A minibinder against a MarR family regulator

The starting design was a helical minibinder of 70 residues, modelled with its first two helices lying against a mostly helical surface of the target, a DNA-binding MarR family transcriptional regulator from Alphaproteobacteria. All structures and outcomes here came from comparing computed predictions, not from measurement.

Target sequence: MTTATVSTRSDSAADAGDVSGPPSDTPTGNDIVELLFFAYRDFVSDPDRLLTEYGFGRAHHRVLHFVERVPGMTIAEMLDILGITKQSLNPILKDLVEKGYIVQRTGTADRRQRLLYPTDKGRALSLALTAPQLQRIARALDGLEPDVKSKVTAFLFSMINDDDRDDVSRIVWKTADGEEQVQ

Starting design: MRRVDASVFVELLIRLYRLPPPSDEEGFEEAFELYEEWVEEIMSGGSSTVSEELLERVRALLERVQREQQ

Structure prediction before any mutation:
Amino acid sequence: MTTATVSTRSDSAADAGDVSGPPSDTPTGNDIVELLFFAYRDFVSDPDRLLTEYGFGRAHHRVLHFVERVPGMTIAEMLDILGITKQSLNPILKDLVEKGYIVQRTGTADRRQRLLYPTDKGRALSLALTAPQLQRIARALDGLEPDVKSKVTAFLFSMINDDDRDDVSRIVWKTADGEEQVQ
Amino acid sequence: MRRVDASVFVELLIRLYRLPPPSDEEGFEEAFELYEEWVEEIMSGGSSTVSEELLERVRALLERVQREQQ
Repeated sequence: MTTATVSTRSDSAADAGDVSGPPSDTPTGNDIVELLFFAYRDFVSDPDRLLTEYGFGRAHHRVLHFVERVPGMTIAEMLDILGITKQSLNPILKDLVEKGYIVQRTGTADRRQRLLYPTDKGRALSLALTAPQLQRIARALDGLEPDVKSKVTAFLFSMINDDDRDDVSRIVWKTADGEEQVQ
Repeated sequence: MRRVDASVFVELLIRLYRLPPPSDEEGFEEAFELYEEWVEEIMSGGSSTVSEELLERVRALLERVQREQQ
């Protein structure tokens, strides 16, 4: 297997690798490892200019995104989702609250619990920050086979830690119809 | 319907979201419906293009909101 265009060649004996992108002479796990790095690097950088205009960073985007997706989430839930400490979260959250993108409310069942809600301004900013990332995804899907999105989705989900999959699934797939339809 | 690259739609949508929200309820709801319709096109096997109709809707709403700021 030689170079740039794999789609014109079949190599059943040598495991020719993926049909897209430049081939390598020796398919290894390094290509996927490195592609995950480069794709993520570019994906997360897309909203950087807008974030800078607001005096925010990528941590602000992540916090705002999940508050917008899961209104009423607790601080503990946020820490679990982001995999960070409360010490790391507190300044980000304070900034978003002071600038009017998030509001905190005391929990009714547990008054020590703080629940996080987006404001209208926070929802608008969250969607504006995600829009260029969706455009990147749409462009990457252009010209690929129709079932590629579902296969990529399954691949990414399979990479998530087993202990986290139920919680991740509830966030990712509940927004359209309320996946908790046990009715 | 003719389709165009989504980059202009995305640019206008971001500009709309950076302005104070529309004062009327219908305008406020339309701002988020535009986003949701675009996402639905992507999710249903769409592409990096949008319809000219969707582009003209975001353009019209942005112009309305800009006039309200005058």

The binder's V10, I14, Y17, F32, Y35, W38 and I42 covered a largely nonpolar stripe on the target that included A124, L127, A128, A131, L134 and A138. Toward the edges, binder R18 and E36 formed salt bridges with target E53 and R123, respectively. Every mutation below was made in the binder.

The I42W+S48R design was built from the start and was predicted to bind far more weakly. Binder I42 had rested against target L134 and A138, while the loop residue S48 had touched target A138 and R139 and hydrogen-bonded to D142. The mutant could not be placed reliably. Tryptophan may have been too bulky, or arginine unwelcome beside target R139.

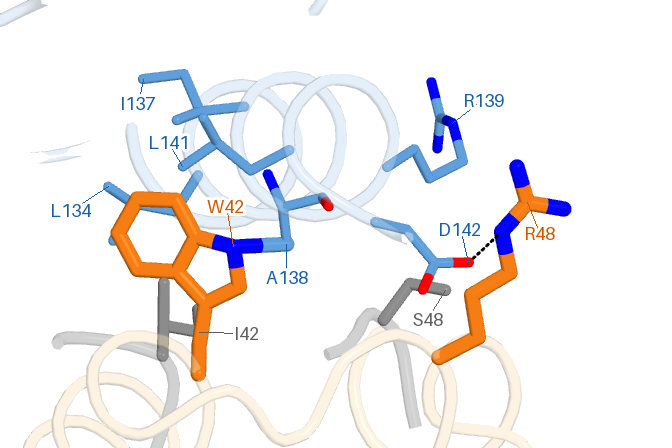
I42W+S48R near target L134, A138, R139 and D142, with old side chains gray, new ones orange and target residues blue. Only one of the repeated predictions is pictured each time, with dashes for its possible hydrogen bonds; the text counts only contacts that most of the models share.

F32E+Y35W+W38Q seemed to diminish predicted affinity greatly. The three original aromatic rings had covered the target from R123 to Q135, including L127 and L134, and no trustworthy arrangement emerged after the change. Making two of them polar probably cost hydrophobic burial, although the mutations could not be judged separately.

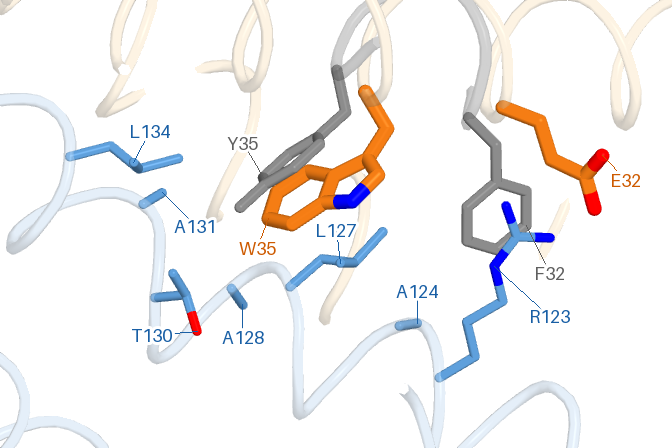
F32E and Y35W overlaid on the earlier pose, near target R123, A124, L127 and L134.

The Y17R+Y35W design, set against the start, was a far weaker binder in the prediction. Binder Y17 had lain over target A124, L127 and A128, and binder Y35 against target L127 and L134. The new contacts were uncertain. A charge on that nonpolar patch could explain the loss, as could the larger ring at position 35.

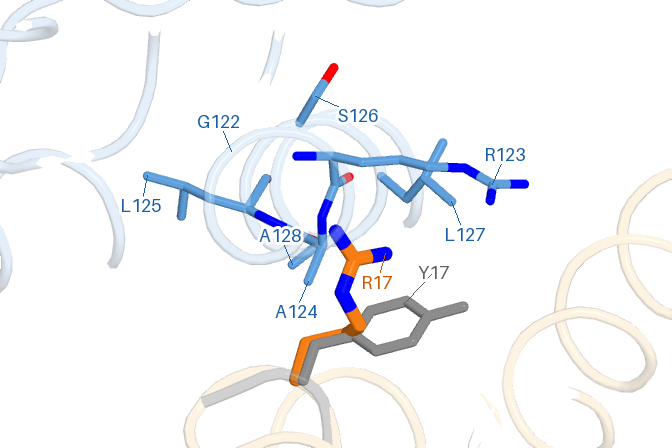
Y17R overlaid on the earlier pose, near target A124, L127 and A128.

Carrying D5F+F32W, the binder was expected to be much weaker than the start. Binder D5 had made no lasting contact, whereas F32 had leaned on target R123, A124 and L127. With no dependable placement for the mutant, the contacts did not reveal which change mattered.

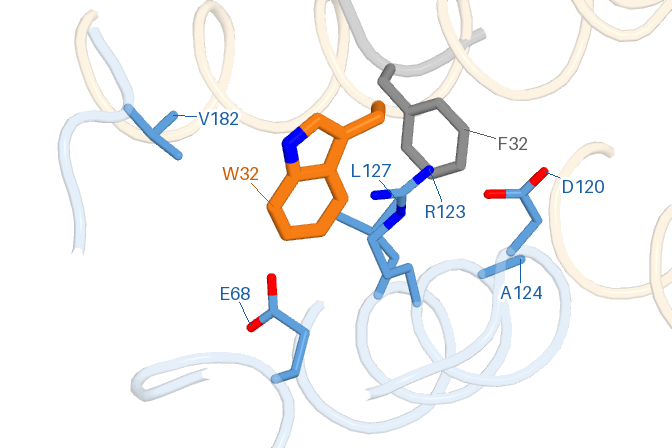
F32W among target D120, R123, A124 and L127.

For R18K+I42L, the computed verdict was no real difference. Lysine kept arginine's contact with target L50 and its salt bridge to E53, and leucine met target L134 and A138 as isoleucine had. Both swaps preserved the local chemistry, and the start remained the best design so far.

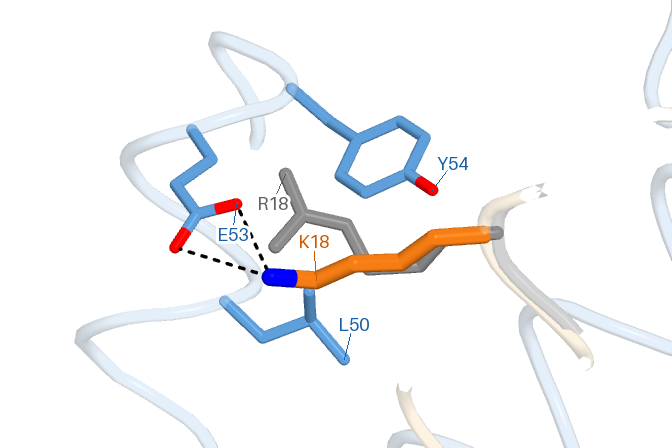
R18K beside target L50, E53 and Y54.

The F32W+V39L design, also built from the start, was predicted to be neither appreciably stronger nor weaker. Binder W32 retained the contacts with target R123, A124 and L127, and binder L39 settled against target L134, which valine had only grazed. Tryptophan could therefore fit at position 32, at least alongside L39, which cast suspicion on D5F in the earlier pair. Neither mutation was kept.

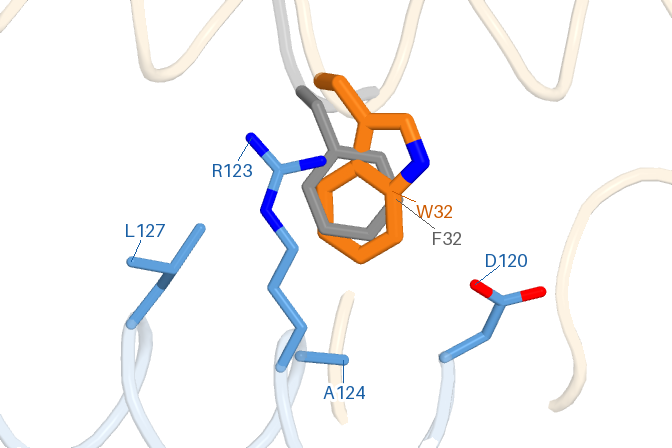
F32W against target D120, R123, A124 and L127.

I14Y+F32W appeared to lower modelled affinity sharply. Binder I14 had sat against target A128, next to the patch under binder F32, and the mutant found no convincing position. Since F32W had been tolerated once, the likelier cause was tyrosine, perhaps too large for such a close approach to the target helix.

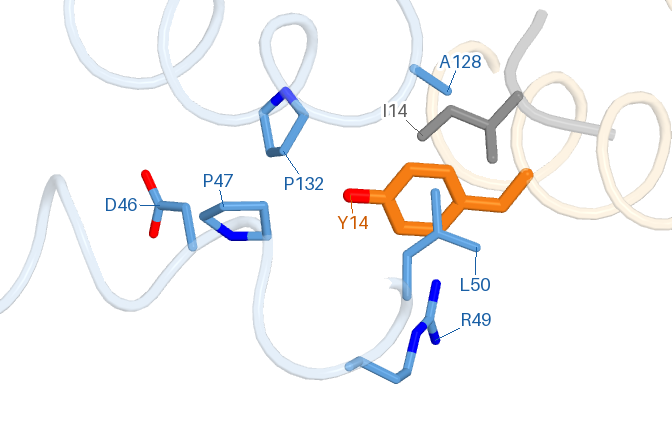
I14Y near target L50, A128 and P132.

Compared with the start, V39M+I42Y was computed to be a far weaker binder. Binder V39 had just brushed target L134, and binder I42 had fitted against target L134 and A138. Where the replacements lay was unclear. Both designs with an aromatic residue at position 42 had fared badly while leucine was tolerated, suggesting limited room, though each carried a second mutation.

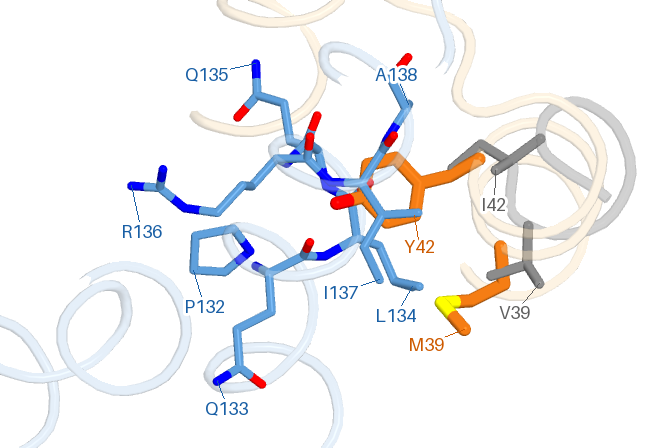
V39M+I42Y overlaid on the earlier pose, near target L134, Q135 and A138.

With E36D+G46M+E52A, the binder was predicted to be stronger than the start. Binder G46 had lacked a steady partner, but methionine reached from that loop to target L141, E145 and P146. The shorter binder D36 lost the salt bridge to target R123, and position 52 made no stable contact before or after. The added packing plausibly outweighed the lost bridge, although no design isolated it. All three mutations were carried forward.

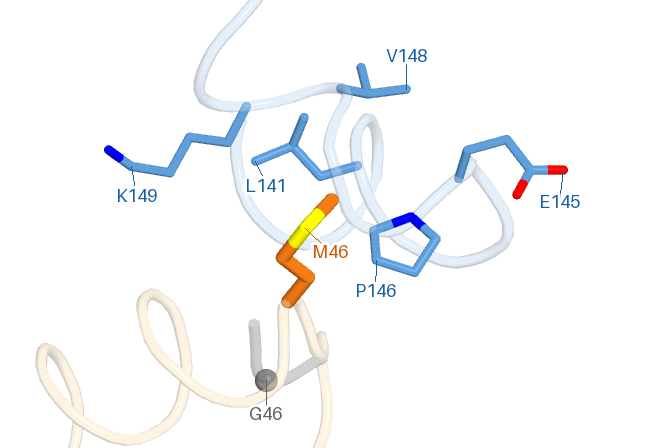
G46M with target L141, E145 and P146.

For V10T+R18E, the prediction was far worse than for the new best design so far. Binder V10 had touched target A131 and Q135, and binder R18 had lain on target L50 while pairing with E53. No reliable complex resulted. Glutamate would be expected to repel target E53, and threonine's hydroxyl may also have suited the packing poorly.

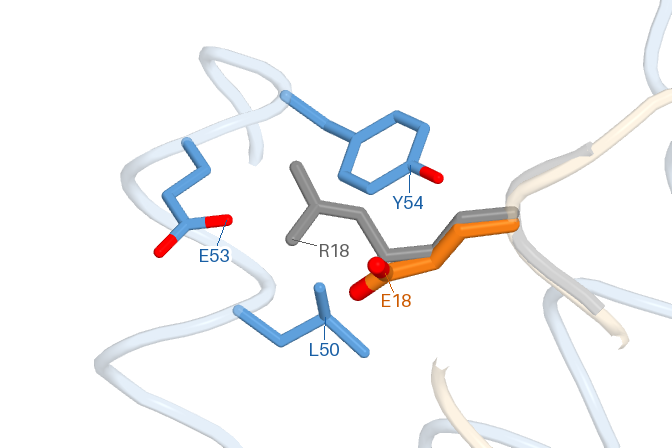
R18E overlaid on the earlier pose, beside target L50, E53 and Y54.

The R18K+S47T design was built from the best design so far and was modelled as the stronger binder. Binder K18 kept the contact with target L50 and the bridge to E53, while binder T47, like serine, only skimmed target A138 and D142. These contacts did not explain the gain, and R18K had earlier been part of a neutral pair. Both mutations were retained.

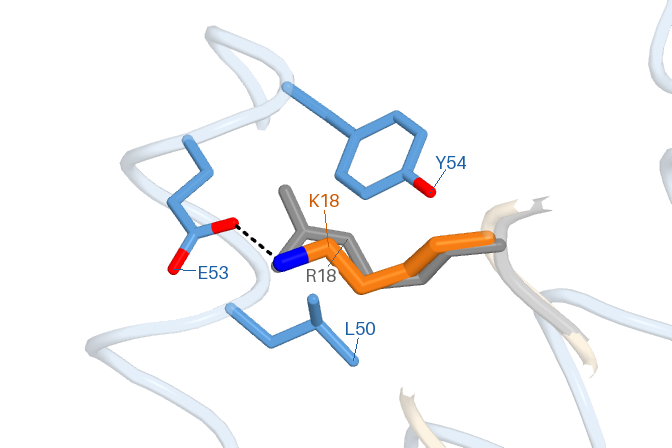
R18K with target L50, E53 and Y54.

W38F+I42L+M46N seemed to cut predicted affinity severely. Binder W38 had covered target A131, L134 and Q135, binder I42 had met target L134 and A138, and binder M46 had by now nestled against target L141, L144 and P146. The mutant's placement was unresolved. As I42L had been tolerated before, the smaller ring and the polar asparagine were the likelier causes.

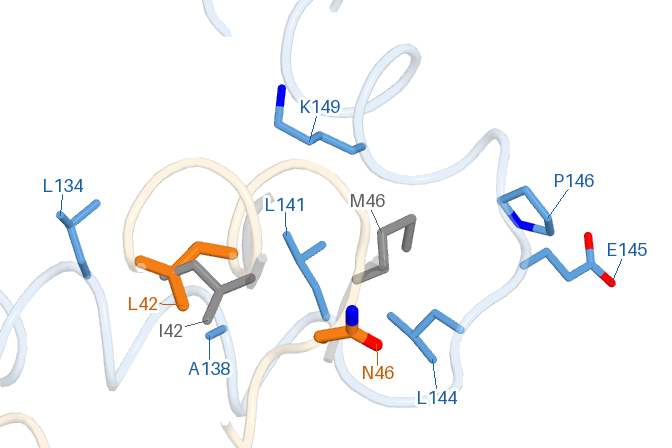
I42L and M46N overlaid on the earlier pose, near target L134, A138, L141 and P146.

The Y17A+F28V+M43L design, set against the best design so far, was a much weaker predicted binder. Binder A17 made a backbone hydrogen bond to target Y54 but gave up the ring's packing on target A124, L127 and A128. Binder V28 still met target D120, and binder L43 kept target K149 but lost I137. Other contacts shifted both ways, the losses including a hydrogen bond from binder S7 to target R139. Uncovering the nonpolar patch was a plausible main cost.

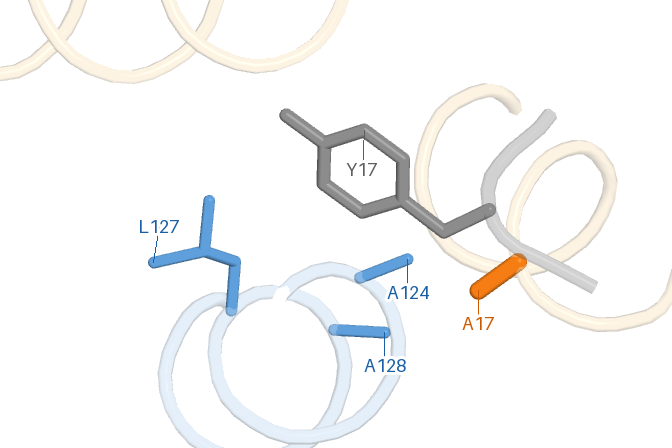
Y17A over target A124, L127 and A128.

Carrying P21Q+F28V, the binder was expected to be stronger than the best design so far. Binder Q21 rested against target D120, where proline had made no steady contact, and the smaller V28 now scarcely reached that aspartate. Binder F32 also gained contact with target D120, and binder I14 and Y35 with target A131. Together the mutations may have let the helices seat more closely, and both were kept.

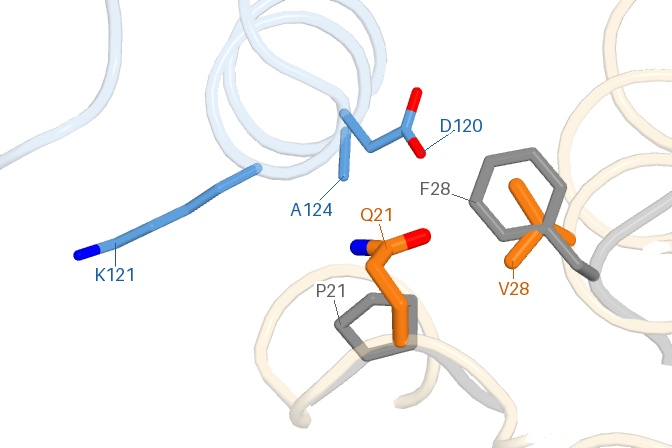
P21Q+F28V near target D120, K121 and A124.

For Y17A+S23D+I42L, the computed verdict was far worse, and the design was set aside. Binder A17 hardly reached target Y54, A124 and A128, binder D23 had no steady partner, and binder L42 preserved the contacts with target L134 and A138. Binder V10 gained packing, but S7, I14 and Q21 lost their contacts with target R139, A131 and D120, respectively. This second large loss with Y17A again suggested that the ring mattered, although it was never removed alone.

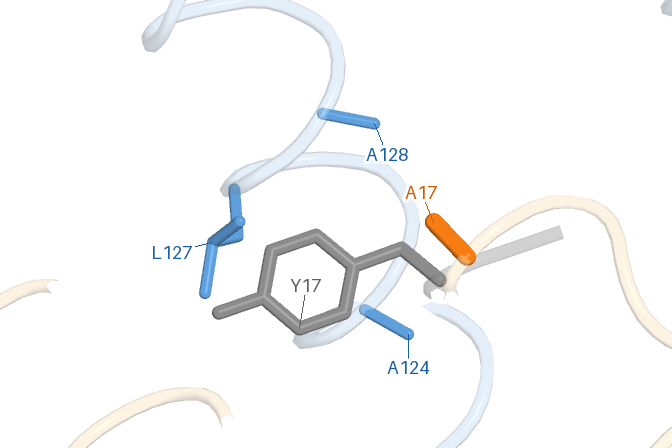
Y17A beside target A124, L127 and A128.

The best design overall carried R18K+P21Q+F28V+E36D+G46M+S47T+E52A. Its interface was modelled with confidence, and it was predicted to bind far better than the start.

Final design: MRRVDASVFVELLIRLYKLPQPSDEEGVEEAFELYDEWVEEIMSGMTSTVSAELLERVRALLERVQREQQ

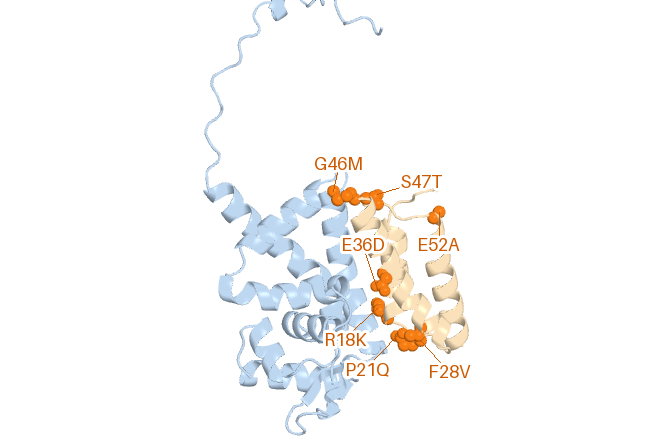
The final complex, with the target pale blue, the binder pale orange and side chains that differ from the start as orange spheres.

The predictions favored a binder that covered the target's stripe from A124 to A138 with aromatic side chains at binder positions 17, 32, 35 and 38 and compact aliphatic ones at 10, 14 and 42. Around that core, they favored lysine or arginine at position 18 facing target E53, methionine at 46 reaching target L141 and P146, and glutamine at 21 paired with valine at 28 near target D120. Binder S7 and S48 supplied hydrogen bonds, while the salt bridge to target R123 appeared dispensable. Since mutations always came in groups, the cautions were inferences: avoid alanine or arginine at 17, bulky rings at 14 or 42, a negative charge at 18, and polar replacements for the side chains that covered the target's nonpolar surface.